An aspartate on a surface loop of the target, aspartate 1-decarboxylase, stood out at this site, where the binding loops of the starting nanobody converged. All structures and effects on binding described here were computed, and none was measured.

Target sequence: MILNMLKGKIHRATVTQADLNYMGSITIDKTLIDAAGILENEKVQIVDNNNGARLETYVIPGKRDSGIICLNGAAARLVQPGDEIIIIAYAQIIESEAKTYKPKVVFVNDDNTIKEITNYEFNE

Starting nanobody: QVQLQESGGGLVQPGGSLRLSCAASGFTFSDYNMSWVRQAPGEGREWVSYIIRSGRFTYYADSVKGRFTIARDNVKNTLYLLMDSLKSDDTAVYYCARGRKGGRGVRKLEYFDVWGQGTQVTVSS

Here is the predicted structure of the unmutated complex.
């Protein structure tokens, strides 16, 4: 059985910009996506805690340590600057390996700097 | 004792400029996100602008974007609002407000736990 498992997450990030005039994507500070194990062009799910919107888009790396999180194109119609969001990446993992798989969960401060990185299966 | 005191309001002609100040005391100013909120006669409170504790990111209501600038000085414990291109619709009492620790509600008034007494801004020809 192949399971869809949490691969990486950026938790409680703040949207810094929303730009209708760009191609559809999410631009994310490269330091954050590297910490979460998320790649350029990877599909992510976005959950907006302020309005309940859920959407999928792909990732464009932003400048390292800029704190940028910008929703581009049609995604910008669903969010506003200042909204709190969760950025989620999933992976398809075979069940036998899923039991030991360790996701990367990045907790951020209100300026989108890294507060903490954890793993859900870190207990031994 | 935790206090916020606004100043710099007054009467100004349409198209004019004003700078509001908010002096903070009784708490560690640099630990808190800060906001400006206004209330026009006969209306509810309207969120205007927000600045995170470091000053790195600022946010504005659509009605004031491009005209107002929020800033903070964490050494002097002071919050500012520079208002340019003022319109009659900007006439209101302007309040300085402190965000709760851990709160992320940029536009949610219930997340502000300390408020100043307000300063009147009147835009009139």
């Amino acid at each position: 059985m192949i399971l869809n498992m949490l691969k990486g997450k950026i938790h409680r990030a703040t949207v810094t910009q929303a730009d209708l005039n760009y191609m559809g994507s999410i631009t994310i500070d490269k330091t954050l996506i590297d910490a979460a194990g998320i790649l350029e062009n990877e599909k992510v799910q976005i959950v907006d805690n302020n309005n309940g919107a859920r959407l999928e888009t792909y990732v464009i790396p932003g400048k390292r340590d800029s704190g940028i999180i910008c929703l581009n194109g049609a995604a910008a119609r669903l969010v506003q600057p200042g909204d709190e969001i969760i950025i989620i990446a999933y992976a398809q993992i075979i069940e036998s390996e899923a039991k030991t798989y360790k996701p990367k969960v990045v907790f951020v401060n209100d300026d989108n700097t890294i507060k903490e990185i954890t793993n859900y299966e870190f207990n031994e | 004792q935790v206090q916020l005191q606004e100043s710099g309001g007054g009467l100004v002609q349409p198209g004019g400029s004003l700078r509001l100040s908010c002096a903070a005391s009784g708490f560690t100013f640099s630990d808190y996100n800060m906001s400006w909120v206004r209330q026009a006669p006969g209306e509810g409170r309207e969120w205007v602008s927000y600045i995170i504790r470091s000053g790195r990111f600022t946010y504005y209501a659509d009605s004031v974007k491009g005209r107002f600038t929020i800033a903070r000085d964490n050494v002097k414990n002071t919050l500012y609002l520079l208002m340019d291109s003022l319109k009659s619709d900007d006439t209101a009492v302007y309040y300085c407000a402190r965000g709760r620790k851990g709160g992320r509600g940029v536009r949610k008034l219930e997340y502000f736990d300390v408020w100043g007494q307000g300063t009147q801004v009147t835009v009139s020809s």

With each chain numbered sequentially, that aspartate was Asp110, and the binder's Asn33, Arg53 and Arg104 all met it. Each trial mutated the parent, meaning the best design so far. Below, mutated residues are always the binder's, and the partners they touch are the target's.

Trial 1 changed Ser54 to Asn in CDR2, where the serine only grazed Asp111. The variant was more likely to bind, by the model, and became the parent. Asn54 hydrogen-bonded to Asp111, probably because the longer side chain brought a donor within reach.

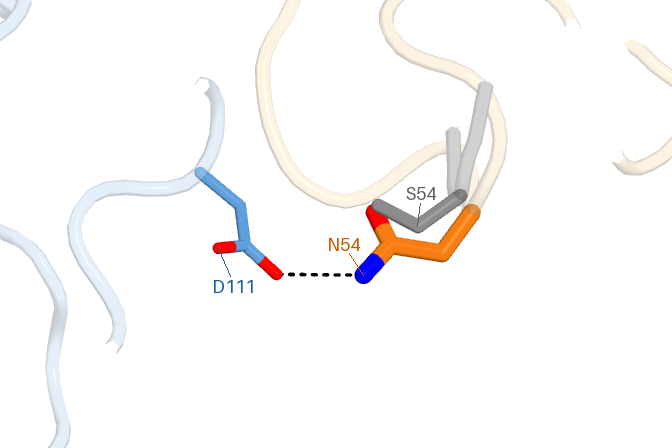
Ser54 to Asn beside Asp111, with the old side chain gray, the new one orange and the target blue. Here and below, any dashes link polar atoms that lie close in one sampled model; the text follows the consensus of the predictions, so the two can differ.

Trial 2 changed Tyr59 to Leu, replacing a CDR2 ring that lay against Pro81 and Gly82. The model judged binding far less likely, and the parent stayed. The nanobody could not be placed reliably, which suggested that a branched side chain was a poor substitute for the flat ring.

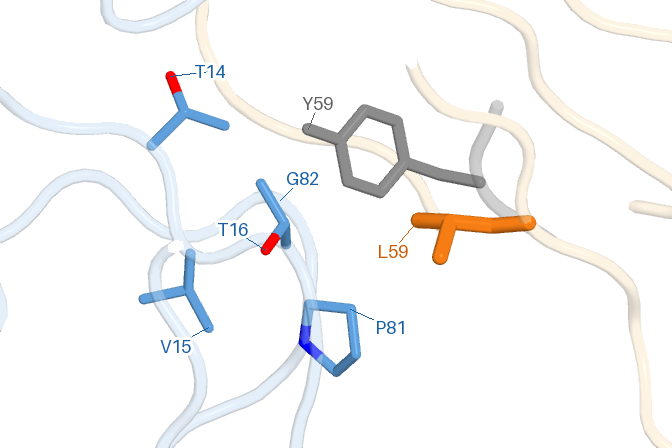
Tyr59 to Leu near the target's Thr14, Pro81 and Gly82.

Trial 3 combined Ile52 to Leu, Arg56 to Lys and Glu110 to Ser. In CDR2, Ile52 had rested on Asp111 and Arg56 had hydrogen-bonded to the backbone of Asp65 and Ser66; the binder's Glu110, in CDR3, had no lasting partner. Predicted to be more likely to bind, this became the parent. Leu52 reached both Asp110 and Asp111, Lys56 kept only glancing contacts, and Ser110 stayed free. Broader packing or less negative charge facing an acidic site may have helped, but the effects could not be separated.

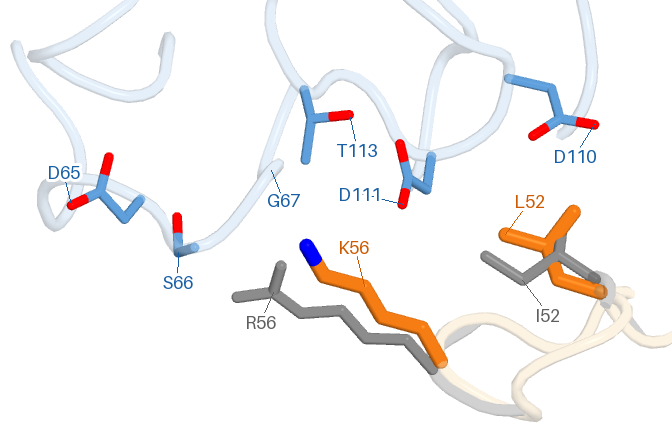
Arg56 to Lys and Ile52 to Leu, with the target's Asp65, Ser66, Asp110 and Asp111.

Trial 4 changed Gly99 to Thr, at a CDR3 position with no persistent target contact. The modelled likelihood of binding was about the same, so the glycine was kept. The threonine found no partner either.

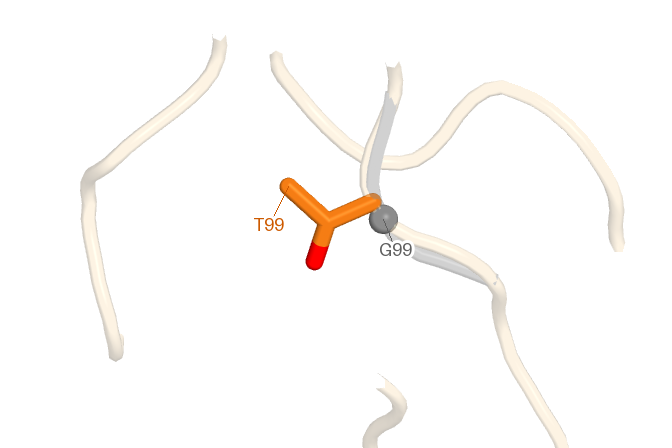
Gly99 to Thr, with no target residue close enough to draw.

Trial 5 changed Arg104 to Tyr in CDR3. The arginine had hydrogen-bonded to the backbone of Arg12 and Val108 and lain against Arg12, Asn109 and Asp110, despite Arg12's like charge. By the model, the variant was less likely to bind, and it was dropped. The nanobody sat differently, with Tyr104 against Leu20 and hydrogen-bonded to Arg77. The arginine's backbone bonds had probably helped fix the earlier orientation.

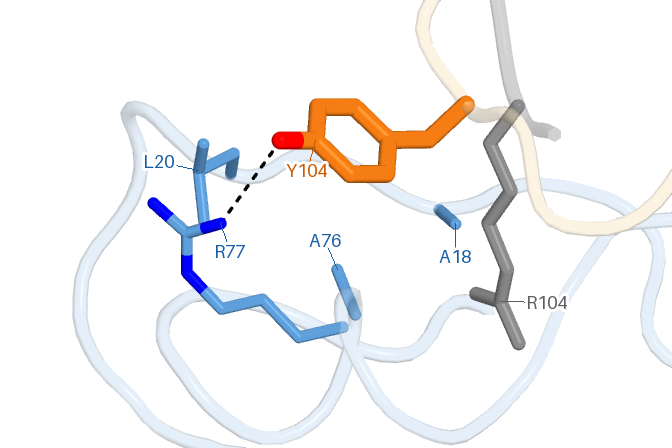
Arg104 to Tyr near the target's Leu20 and Arg77, with the old binder laid onto the new pose.

Trial 6 brought together Leu52 to Val, Phe57 to Tyr and Arg107 to Lys. Leu52 had touched Asp110 and Asp111, and Phe57, also in CDR2, had covered Thr16, Gly67 and Asp111. In CDR3, Arg107 had leaned on Gln80, bonded to the Pro81 backbone and formed a salt bridge with Asp83. Binding came out far less likely in the model, and the parent stood. Val52 lost Asp110, while Lys107 held Asp83 but lost Gln80 and Pro81. The binder's Arg53 also switched its salt bridge from Asp110 to Asp111. New hydrogen bonds, from Tyr57 to the Ser66 backbone and from the binder's Tyr50 to Asp110, apparently did not compensate.

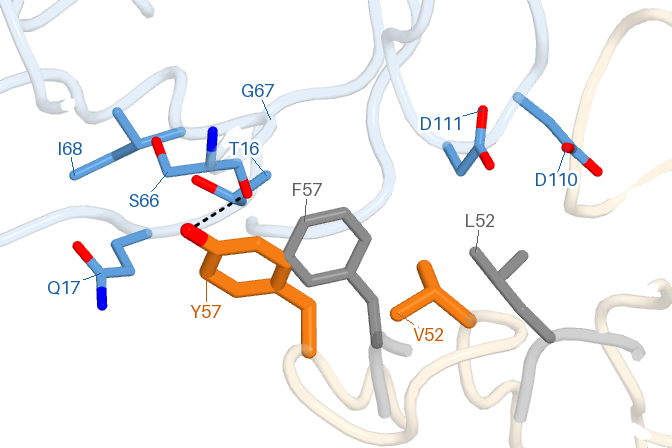
Phe57 to Tyr and Leu52 to Val among the target's Thr16, Ser66, Gly67, Asp110 and Asp111.

Trial 7 changed Tyr59 to His; in this parent the tyrosine touched Thr14 as well as Pro81 and Gly82. The variant was far less likely to bind, by the model, and was discarded. No dependable placement emerged. Taken with the leucine result, this suggested that the patch needed a large ring, rather than just any aromatic or hydrophobic group.

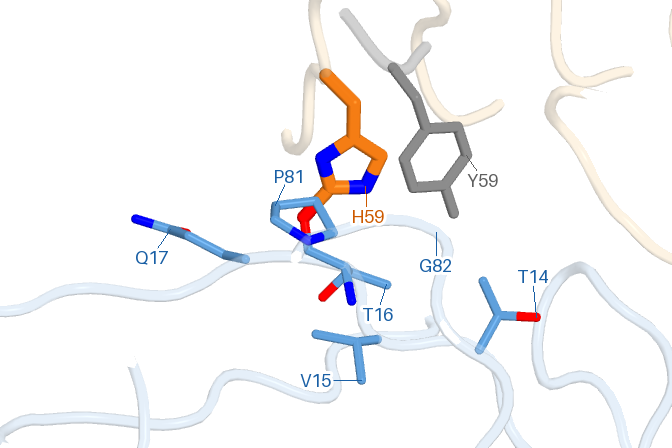
Tyr59 to His beside the target's Thr14, Pro81 and Gly82.

Trial 8 made Arg53 to His, Tyr59 to Asp and Val106 to Asn. Arg53 had supplied CDR2's salt bridge to Asp110, Tyr59 had covered the Pro81 patch, and Val106 in CDR3 had rested on Gly82. The model rated the combination far less likely to bind, leaving the parent in place. Its position was too uncertain to assign contacts, though losing a positive charge and adding a negative one plausibly suited this acidic site poorly.

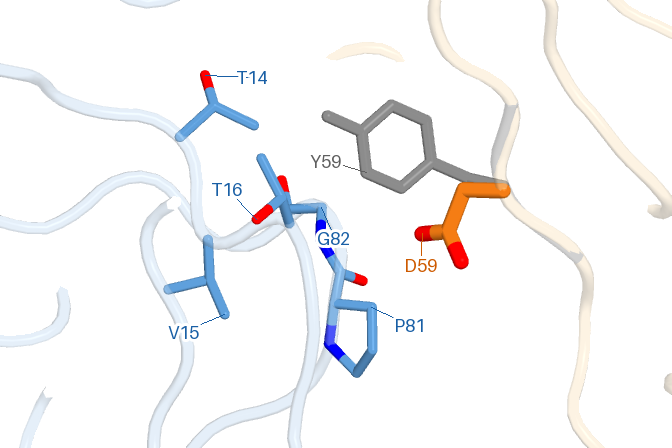
Tyr59 to Asp near the target's Thr14, Pro81 and Gly82, with the variant laid onto the parent's pose.

Trial 9 changed Leu52 to Ile and Asn54 to Ser, restoring the starting residues. Leu52 had spanned Asp110 and Asp111, while Asn54 by now only brushed Asp111. The reversion was predicted to be less likely to bind and was not kept. Ile52 touched only Asp111, and Ser54 had no regular partner. Lys56 of the binder gained backbone bonds to Asp65 and Ser66, so contact with the aspartate pair seemed to matter more.

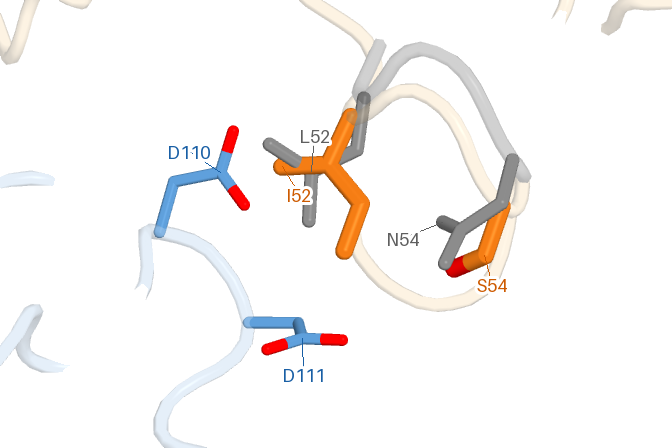
Leu52 to Ile and Asn54 to Ser beside the target's Asp110 and Asp111.

Trial 10 combined Phe57 to Tyr, Tyr59 to Asn and Arg104 to Asn, at positions that had engaged the Thr16 patch, the Pro81 patch and the backbone of Arg12 and Val108, respectively. By the model, binding was far less likely, and the parent was retained. The nanobody shifted: Tyr57 hydrogen-bonded to Gln17, Asn59 skimmed that residue, and Asn104 lay on Ala18. The binder's Asn33 and Leu52 let go of Asp110, and its Arg107 lost the Pro81 bond, consistent with a loss of anchoring across the site.

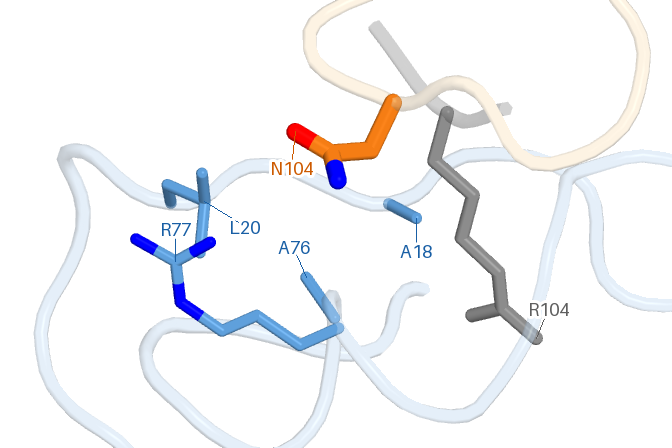
Arg104 to Asn near the target's Ala18 and Leu20, with the old binder laid onto the new pose.

Trial 11 introduced Arg53 to Leu, Val106 to Tyr and Arg107 to Glu. The arginines had paired with Asp110 and Asp83, and the valine had touched Gly82. This variant was computed to be far less likely to bind and was set aside. It had no trustworthy docking. Removing both salt bridges and putting an acid near Asp83 offered a likely explanation, though the tyrosine's bulk could have contributed.

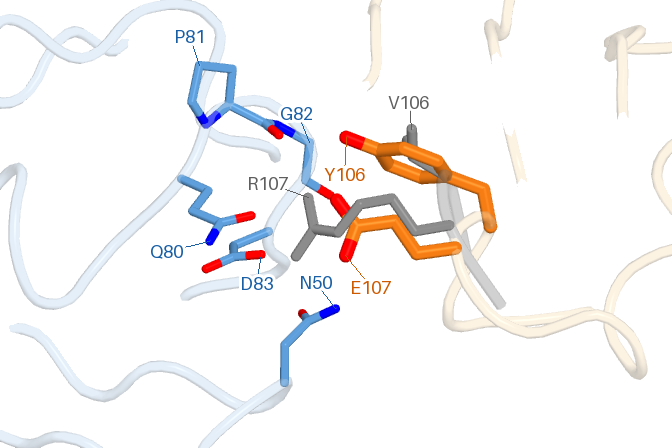
Arg107 to Glu and Val106 to Tyr near the target's Gln80, Gly82 and Asp83, with the variant laid onto the parent's pose.

Trial 12 made Leu52 to Lys, Arg104 to Tyr and Arg107 to Leu. Leu52 had lain on the aspartate pair, Arg104 had bonded to Arg12 and Val108, and Arg107 had held Pro81 and Asp83. The model found binding far less likely, so nothing was carried forward. No clear arrangement emerged, perhaps because neither arginine's hydrogen bonding could be reproduced.

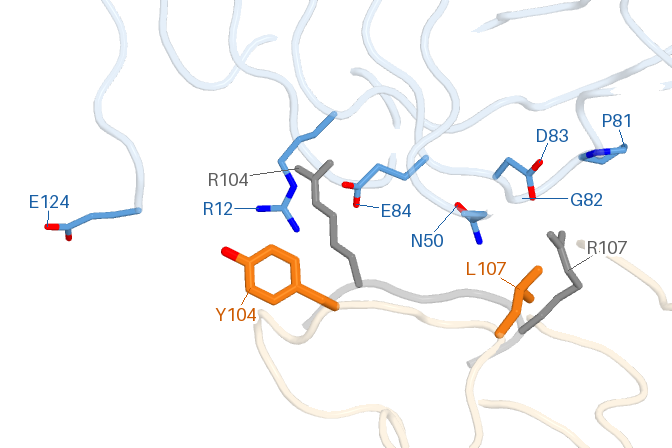
Arg104 to Tyr and Arg107 to Leu near the target's Arg12, Pro81 and Asp83, with the variant laid onto the parent's pose.

Trial 13 changed Leu52 to Arg, Val106 to Leu and Arg107 to Tyr, where the old side chains had met the aspartate pair, Gly82 and Asp83, respectively. It was far less likely to bind, by the model, and the parent stayed. With the complex poorly defined, crowding and loss of the Asp83 salt bridge remained only possible causes.

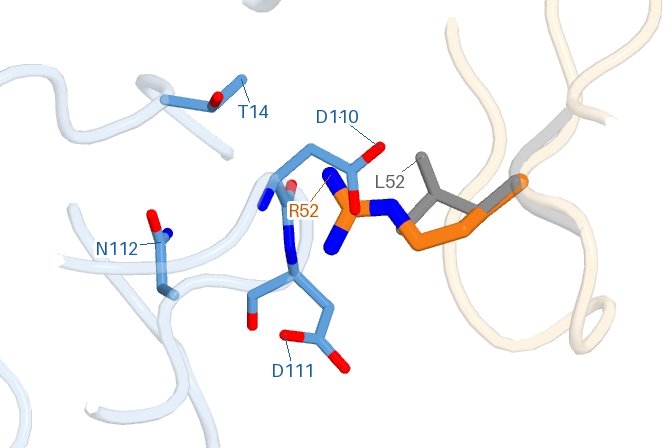
Leu52 to Arg near the target's Asp110 and Asp111, with the variant laid onto the parent's pose.

Trial 14 changed Lys108 to Gln and Tyr111 to His, both CDR3 residues without a stable target contact. The model made this variant more likely to bind, and it became the parent. Gln108 just brushed Asn50, His111 found no partner, and the binder's Arg104 lost its packing against Asn109. These contacts did not explain the gain.

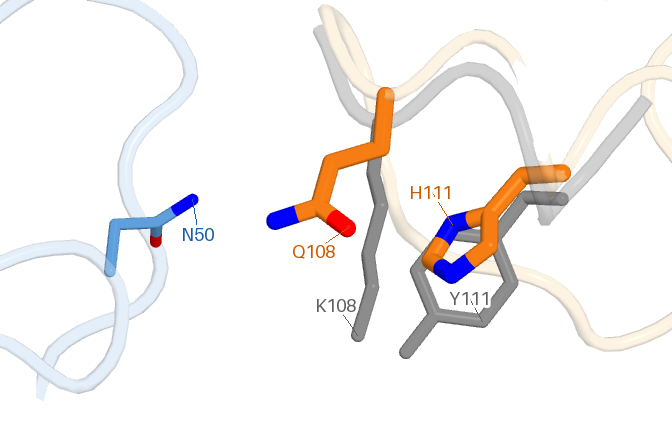
Lys108 to Gln and Tyr111 to His, with the target's Asn50.

Trial 15 paired Asn33 to Arg with Leu52 to Arg. Asn33, in CDR1, had hydrogen-bonded to Asp110, and Leu52 had rested on Asp110 and Asp111. Binding was predicted to be far less likely, and both mutations were dropped. The model could not settle on a placement; despite their complementary charge, the arginines may have been too long for the space.

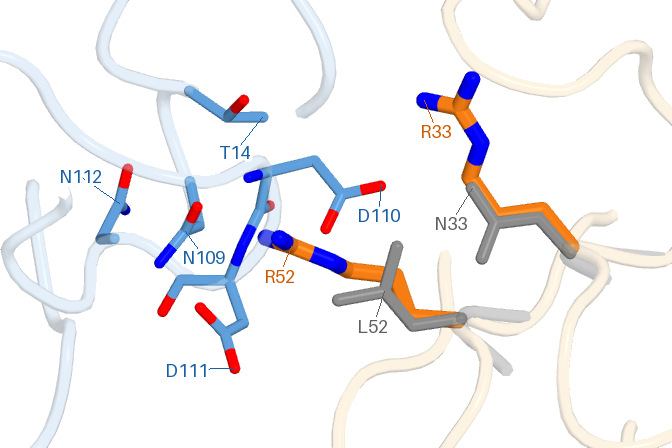
Leu52 to Arg and Asn33 to Arg near the target's Asp110 and Asp111, with the variant laid onto the parent's pose.

Trial 16 changed Phe112 to Leu, at a CDR3 position that made no sustained contact. The variant was about as likely to bind, by the model, and the parent was kept. Leu112 also stayed out of the interface, and a new bond from the binder's Arg104 to the Asn109 backbone brought no evident benefit.

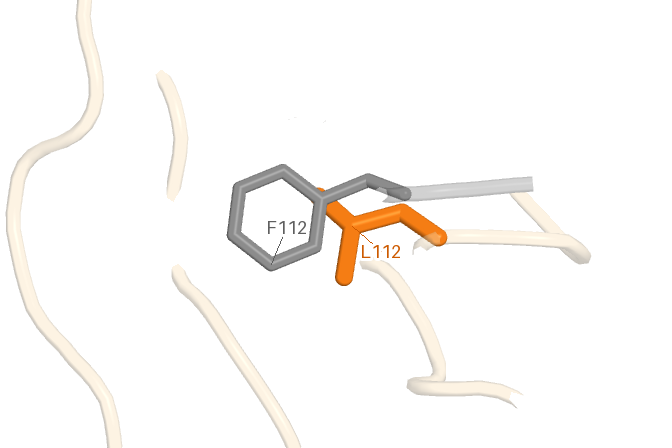
Phe112 to Leu, with no target residue near enough to show.

Trial 17 combined Asn33 to Tyr with Gly103 to Ala. Asn33 had bonded to Asp110, which Gly103 in CDR3 lightly touched. The model judged the pair far less likely to bind, and neither was adopted. There was no reliable complex to inspect, but added bulk around Asp110 or a less flexible CDR3 could have been responsible.

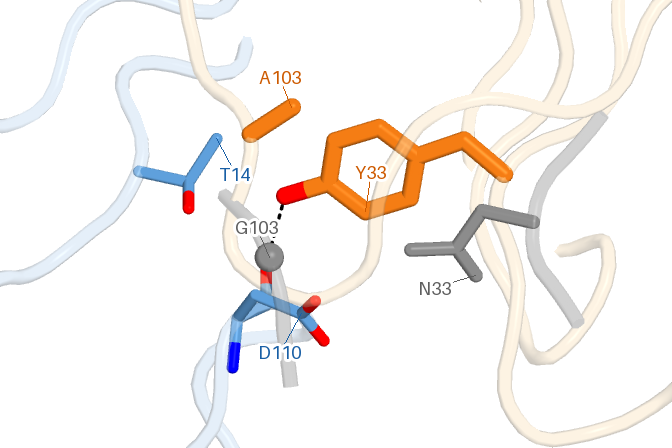
Asn33 to Tyr and Gly103 to Ala beside the target's Thr14 and Asp110.

The best design overall came from trial 14 and carried Ile52 to Leu, Ser54 to Asn, Arg56 to Lys, Lys108 to Gln, Glu110 to Ser and Tyr111 to His. By the model, it was far more likely to bind than the starting nanobody, although its interface was predicted with only moderate confidence.

Final sequence: QVQLQESGGGLVQPGGSLRLSCAASGFTFSDYNMSWVRQAPGEGREWVSYILRNGKFTYYADSVKGRFTIARDNVKNTLYLLMDSLKSDDTAVYYCARGRKGGRGVRQLSHFDVWGQGTQVTVSS

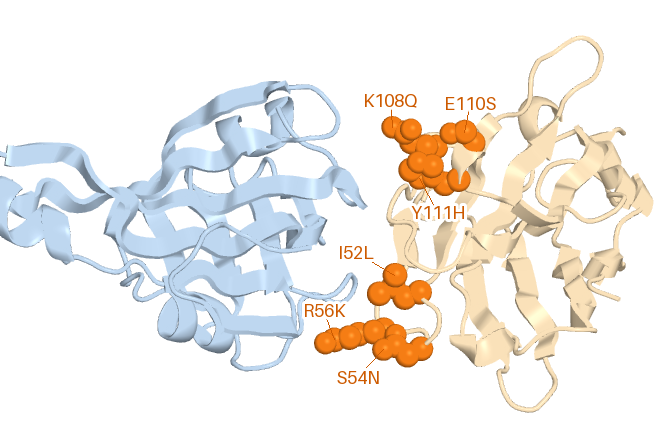
The whole final complex, with the target pale blue, the binder pale orange and side chains that differ from the start as orange spheres.

The predictions favored a binder that fitted closely around the target's Asp110 and Asp111, with compact hydrogen-bonding amides at binder positions 33 and 54, leucine at 52 and a positively charged arginine at 53. Alongside, they favored Tyr59's large ring over Thr14, Pro81 and Gly82, accompanied by Phe57 on Thr16 and Gly67 and the small, hydrophobic Val106 on Gly82. In CDR3 they favored arginines at 104 and 107, both reaching target backbone and the latter also pairing with Asp83. Only the preferences for Asn54, Tyr59 and Arg104 rested on single mutations; the others were inferred from combinations. The changes to avoid, by the model, were shrinking Tyr59, replacing the arginines at 53, 104 and 107, and crowding Asp110 with larger side chains, even positively charged ones.